# Mutations in a minibinder against a Gemmatimonadota polyketide cyclase

The binder covers a patch of a Gemmatimonadota polyketide cyclase formed by one helical face, the loop preceding it and a neighbouring loop and strand. It is a 94-residue minibinder that approaches this surface with three helices and a long loop. All structures and binding outcomes here come from computation, and none has been measured.

Target sequence: MLRYEESIAIQRPVDDVFDYMQDIHREHEWQPNLREAEQIPVGEPGVGTVRRYVSEFMGKRFENVYINTVYEPSQKVAYKTAPDSDTQAVGEIIWESVEGGTKVTMRVEADLGGLLRFVPNSLVLSLARKELLETLGRLKAILETDG

Starting binder: GMLDYDDLTPEEQEEYDALYREQIALFEAMSDEDVEEQARNMFAFARAVFGGDTSGPFAEYANRDKFSQDTLIIIQADADAIEEIAEERRRRRQ

Structure prediction before any mutation:
Amino acid sequence: MLRYEESIAIQRPVDDVFDYMQDIHREHEWQPNLREAEQIPVGEPGVGTVRRYVSEFMGKRFENVYINTVYEPSQKVAYKTAPDSDTQAVGEIIWESVEGGTKVTMRVEADLGGLLRFVPNSLVLSLARKELLETLGRLKAILETDG
Amino acid sequence: GMLDYDDLTPEEQEEYDALYREQIALFEAMSDEDVEEQARNMFAFARAVFGGDTSGPFAEYANRDKFSQDTLIIIQADADAIEEIAEERRRRRQ
């Protein structure tokens, strides 16, 4: 079981950061390893909204189905994987309005399953944290250089 | 081949040092049995990545060019840290 959390400060209003991050059609812009993304049902997300993602990590293709368990616009989204996902995970994203912008925190607890079964757990954790930091950095750069 | 610390930029050296310290603390909390298992797997992984060894379970990773410099730093810091702890544990058993 991997546990990691990363935060970043973005100089944009919380509603703008939230709306960008929740736009599934633009998620590939800040998540470079994302290969496929689909939301069911279409439209405004909520509790029970499903997002199917195909992404790449350490040369392996992961298909995960995420189900929202909490949906509080511009405050908090929590989710868990469906049982047949390649990863078993729970996670949350927290947005906080702070002086000068928004603090975004992403927290993950995950078991990456048999695709990386023999890879040392410490290495998987280190690489997963690196990917999350790179993802958050890209998000910040896009939102702060939006012109 | 393995990364040479003296060839790293100051920023890369700082990253390596921070990762190494974090991994030492993590591995010091592990049982002797878990340390031995992790050391075996990490050595096999590092030999594939840095040495091109295709004889083990990590043959698909036996190409250093598939990994960015930042990723290679992470791999090496993990490998160096687990080897230090494993050797320390072995010395205590002699």

Each mutant is built on and compared with the template, the best design up to that point. Mutated residues belong to the binder, and the residues they contact belong to the target.

## 1. p.Gln23Leu/p.Asp78His

Gln23 in helix 1 hydrogen-bonds to target Ser126, while Asp78 in helix 3 packs against Leu123 and bonds to its backbone. If both mutations are introduced, binding is predicted to improve, and this mutant becomes the template.

Leu23 only grazes Ser122. His78 packs against Ser122 and Leu123, hydrogen-bonding to both backbones and the serine side chain. A ring that can both pack and bond plausibly suits this partly polar spot, although neither mutation is tested alone.

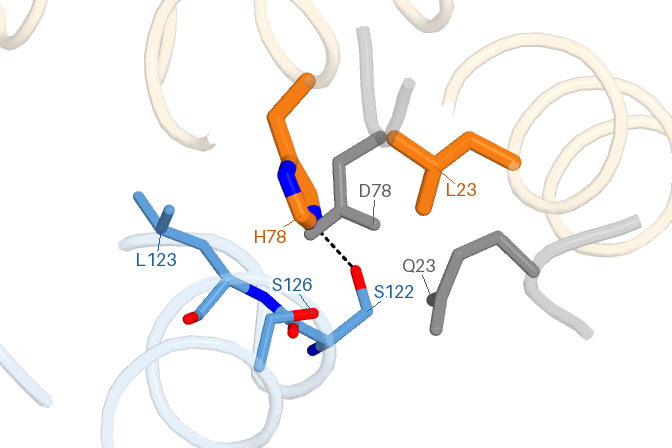
Close-up of p.Gln23Leu/p.Asp78His with target Ser122, Leu123 and Ser126, showing old side chains in gray, new ones in orange and target residues in blue. Here and below, any dashes link polar atoms that lie close in one sampled model; the discussion ignores those that don't recur across predictions.

## 2. p.Asn41Met/p.Ile74Trp

Asn41 in helix 2 packs against target Phe118 and bonds to its backbone. Ile74 in helix 3 rests on Leu127 and Lys130. With both replaced, the binder is predicted to fall far short of the template.

No reliable binding mode emerges. Methionine cannot reproduce the amide's hydrogen bond, and tryptophan may crowd the target helix.

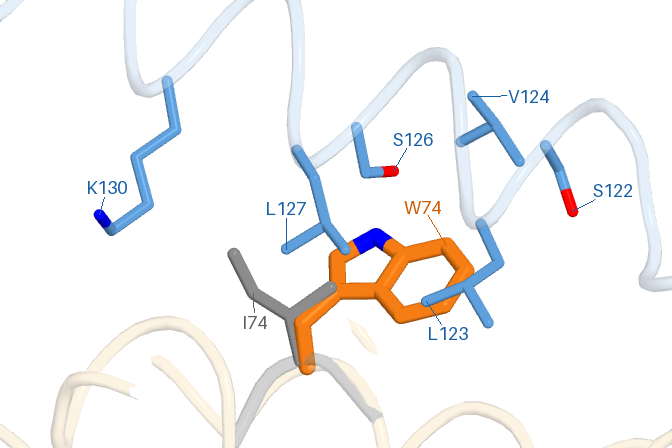
p.Ile74Trp overlaid on the template's pose, with target Ser122, Leu123, Ser126, Leu127 and Lys130.

## 3. p.Gln38Phe/p.Ile74Tyr

Gln38 in helix 2 lies against target Pro120, and Ile74 against Leu127 and Lys130. The pair of mutations leaves the design a weaker predicted binder.

Both rings keep those contacts, with Phe38 adding Ser122 and Tyr74 adding Ser126. However, binder Asn41 loses its hold on target Phe118, suggesting that the extra bulk shifts the fit.

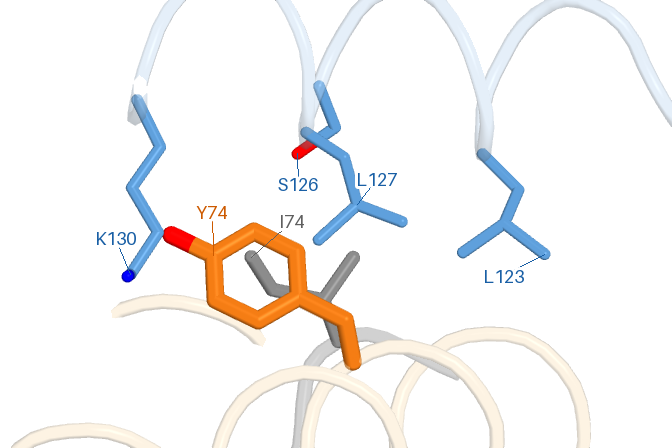
p.Ile74Tyr with target Leu123, Ser126, Leu127 and Lys130.

## 4. p.Tyr61Phe/p.Thr71Leu

Tyr61 in the binder's loop touches target Lys60, Leu115 and Leu116, and Thr71 in helix 3 touches Leu127. The computed change in binding is negligible, and the template is retained.

Phe61 keeps Lys60 and Leu116, and Leu71 still meets Leu127. Neither hydroxyl appears essential in this template.

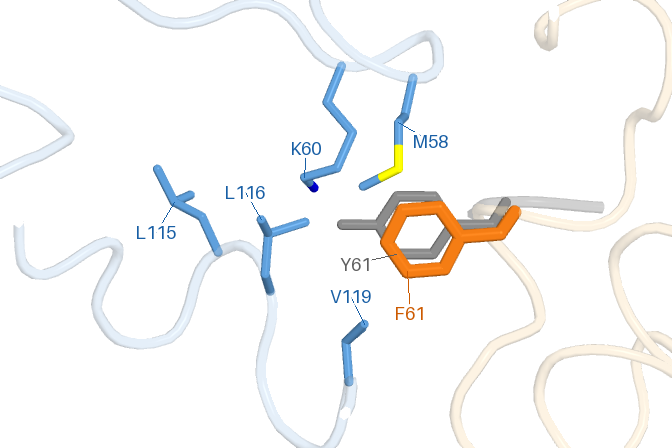
p.Tyr61Phe with target Met58, Lys60, Leu115, Leu116 and Val119.

## 5. p.Phe58Tyr/p.Ile75Ala

The binder's loop residue Phe58 sits against target Leu115 and Val119, while Ile75 in helix 3 just brushes Leu123. If these mutations are made, binding is expected to weaken sharply.

The complex cannot be placed with confidence. Tyr58 may push a hydroxyl into a nonpolar contact, or Ala75 may leave a gap within the binder.

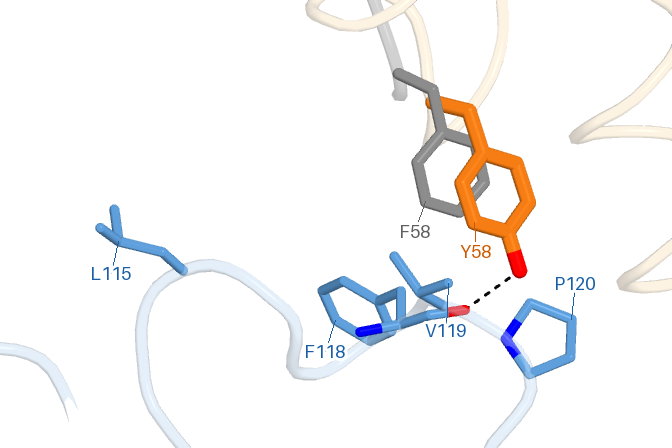
p.Phe58Tyr with target Leu115, Phe118, Val119 and Pro120.

## 6. p.Phe45Arg/p.Tyr61Phe

Phe45 in helix 2 nestles among target Met58, Val119 and Leu123, and Tyr61 contacts Lys60, Leu115 and Leu116. With these mutations in place, the binder badly underperforms the template in the prediction.

Its position on the target is unresolved. Because Phe61 is tolerated in mutant 4, the likelier cause is Arg45, which brings a charge into a hydrophobic cluster.

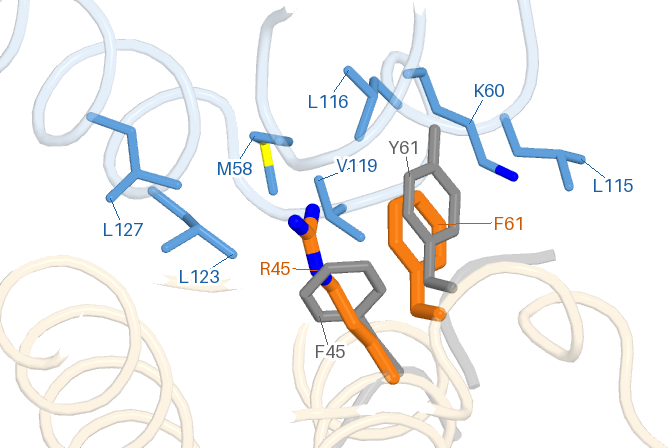
p.Phe45Arg/p.Tyr61Phe overlaid on the template's pose, with target Met58, Lys60, Leu115, Leu116, Val119, Leu123 and Leu127.

## 7. p.Lys66Tyr/p.Ile74Met

Lys66 in the loop lies over target Gly59, and Ile74 meets Leu127 and Lys130. These mutations yield a much weaker predicted binder.

Tyr66 hardly reaches Gly59, while Met74 keeps both partners and adds Ser126. Binder Asn41 again releases target Phe118, but the contacts do not explain so large a drop.

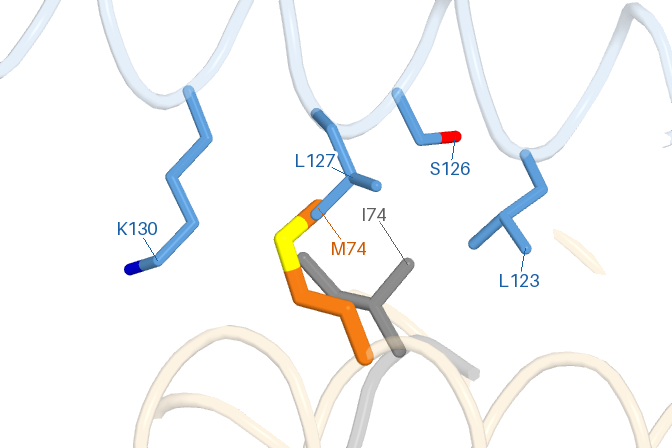
p.Ile74Met with target Leu123, Ser126, Leu127 and Lys130.

## 8. p.Phe45Val/p.Asp70Val

Phe45 contacts target Met58, Val119 and Leu123. Asp70 in helix 3 leans on Lys130, close to the like-charged Glu134. The modelled effect on binding is a large decrease.

No dependable pose is found. Valine is probably too short to span the cluster that Phe45 serves, although losing the acid beside Lys130 may also matter.

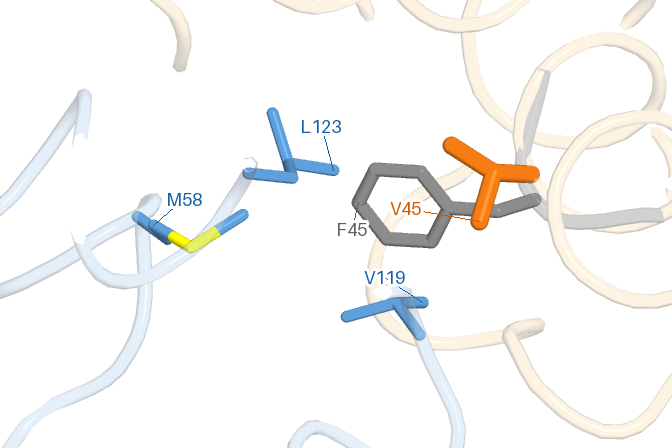
p.Phe45Val overlaid on the template's pose, with target Met58, Val119 and Leu123.

## 9. p.Met42Lys/p.Asp70Phe

Met42 in helix 2 covers target Pro120 and Leu123, and Asp70 lies against Lys130 near Glu134. If both are replaced, predicted binding weakens greatly.

Lys42 keeps Pro120 and hydrogen-bonds to Ser122 but gives up Leu123, while Phe70 still touches Lys130. Trading hydrophobic packing for a charged group may be costly, and removing the repulsion with Glu134 does not rescue the pair.

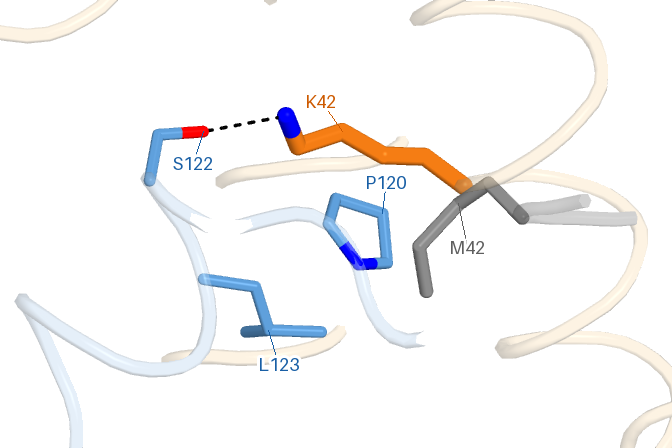
p.Met42Lys with target Pro120, Ser122 and Leu123.

## 10. p.Lys66Leu/p.Thr71Asp

Lys66 contacts target Gly59, and Thr71 contacts Leu127. With these mutations in place, the binder is predicted to outperform the template by a wide margin, and it becomes the new template.

Both contacts persist, and Asp71 adds a salt bridge to Lys130. That charge pairing is a plausible source of the gain, though Leu66, which removes a positive charge near target Lys60, may share the credit.

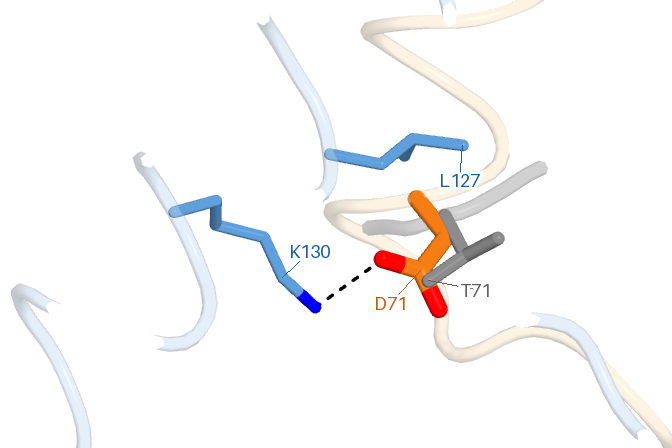
p.Thr71Asp with target Leu127 and Lys130.

## 11. p.Asn41Ser/p.Asp71Thr

Asn41 bonds to the backbone of target Phe118 and packs against Phe118 and Pro120. Asp71 touches Leu127 and pairs with Lys130. The mutations leave a weaker binder in the model.

Ser41 retains only Pro120, and Thr71 merely skims its partners. The hydrogen bond and salt bridge vanish together, so either loss could be responsible.

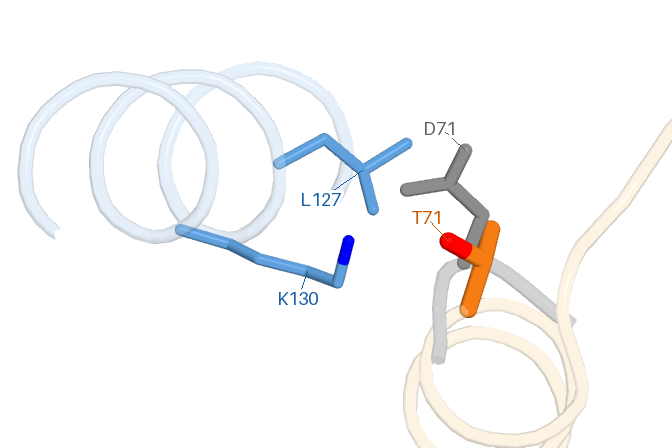
p.Asp71Thr with target Leu127 and Lys130.

## 12. p.Phe43Asp/p.Ser68Asp

Phe43 in helix 2 has no consistent contact with the target, while Ser68 in the loop hydrogen-bonds to Lys130. The predicted change in binding is an increase, and both mutations enter the template.

Asp68 forms another salt bridge to Lys130, which may outweigh its proximity to Glu134. Asp43 also makes no lasting contact, but an indirect contribution remains possible.

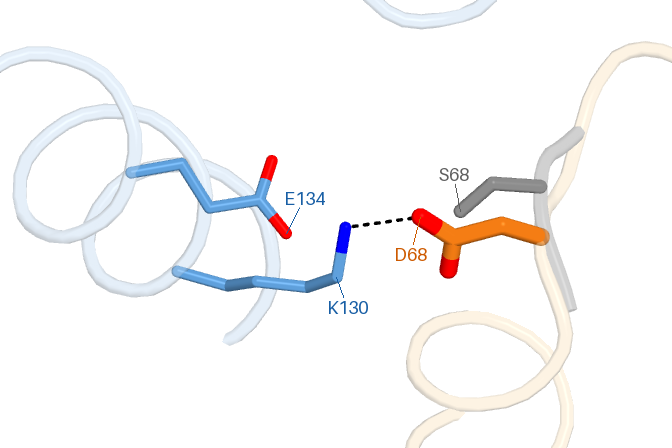
p.Ser68Asp with target Lys130 and Glu134.

## 13. p.Tyr61Leu/p.His78Tyr

Tyr61 now bonds to the backbone of target Met58. His78 hydrogen-bonds to Ser122 and Ser126 and packs against both, as well as Leu123. If these mutations are introduced, binding is expected to fall steeply.

The binder has no well-defined placement. Leu61 loses the aromatic ring and hydroxyl, and the longer Tyr78 may not fit between the serines.

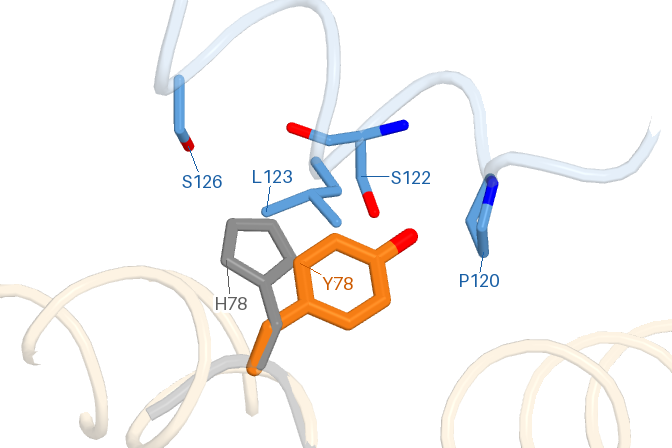
p.His78Tyr overlaid on the template's pose, with target Pro120, Ser122, Leu123 and Ser126.

## 14. p.Gln38His/p.Asp71Glu

Gln38 packs against target Pro120 and bonds to Ser122. Asp71 rests on Leu127 and Lys130, forming a salt bridge with the latter. With both changed, the binder trails the template by far in predicted binding.

No convincing complex forms. Glu71 preserves the charge, so its extra length may be at fault, or the ring of His38 may fit poorly.

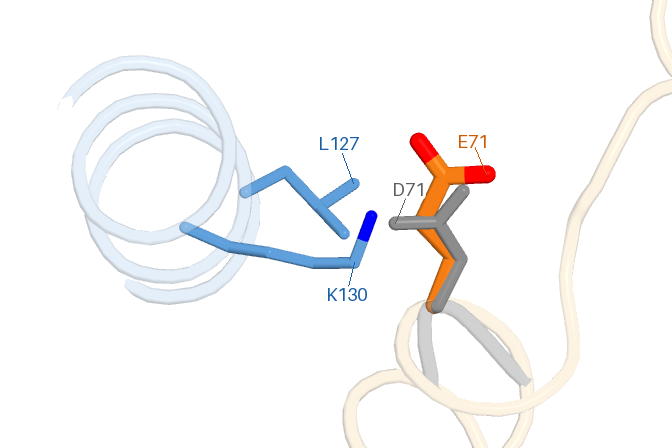
p.Asp71Glu overlaid on the template's pose, with target Leu127 and Lys130.

## 15. p.Pro57Ile/p.Asp68Glu

Pro57 in the loop grazes target Phe118, and Asp68 pairs with Lys130 near Glu134. The mutations leave an about equally good predicted binder, and the template stands.

Ile57 packs against Phe118, while Glu68 keeps no stable contact. The new packing may offset the lost salt bridge, or both may matter little.

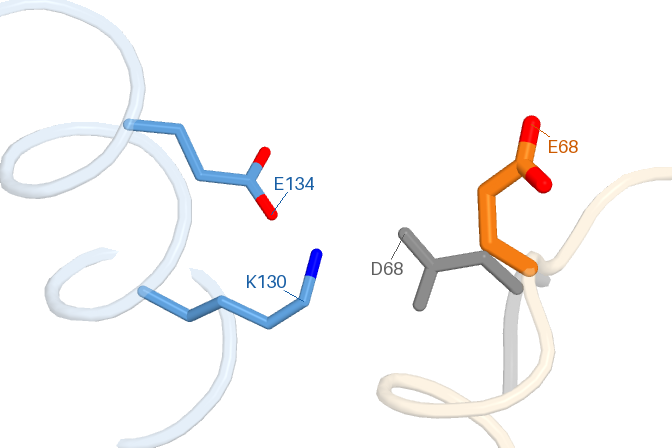
p.Asp68Glu with target Lys130 and Glu134.

## The best design and what the target favors

Mutant 12 is the best design, carrying p.Gln23Leu/p.Phe43Asp/p.Lys66Leu/p.Ser68Asp/p.Thr71Asp/p.Asp78His. It is predicted to bind far better than the starting design, with a confidently modelled interface.

Final binder: GMLDYDDLTPEEQEEYDALYRELIALFEAMSDEDVEEQARNMDAFARAVFGGDTSGPFAEYANRDLFDQDDLIIIQAHADAIEEIAEERRRRRQ

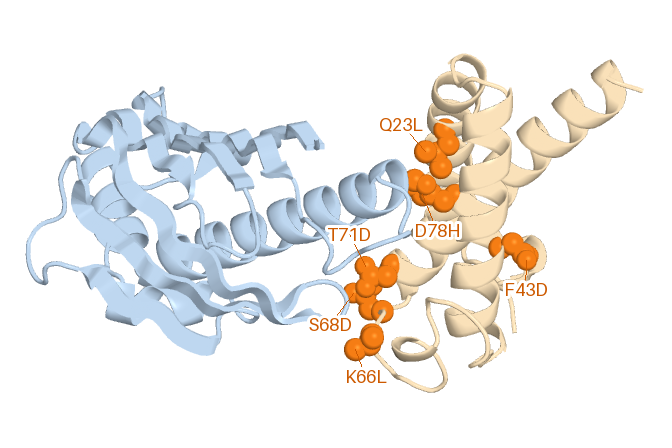
The whole final complex, with the target in pale blue, the binder in pale orange and side chains that differ from the start as orange spheres.

Because the mutations come in pairs, preferences at single positions are inferences. The predictions favor hydrophobic cover for target Met58, Phe118, Val119, Pro120, Leu123 and Leu127, supplied by binder Met42, Phe45, Phe58 and Ile74, with Leu66 over target Gly59 and an aromatic residue at binder position 61.

Around this core, they favor well-sized polar groups on the binder: Asn41 for the backbone of target Phe118, Gln38 for Ser122, and His78 for Ser122 and Ser126. Target Lys130 appears to suit short acids, particularly binder Asp71, with Asp68 a less certain contributor.

The predictions disfavor positive charge at binder positions 42 and 45, a small residue at 45, rings at 38, larger residues at 74 and hydrophobic replacements for Asp70.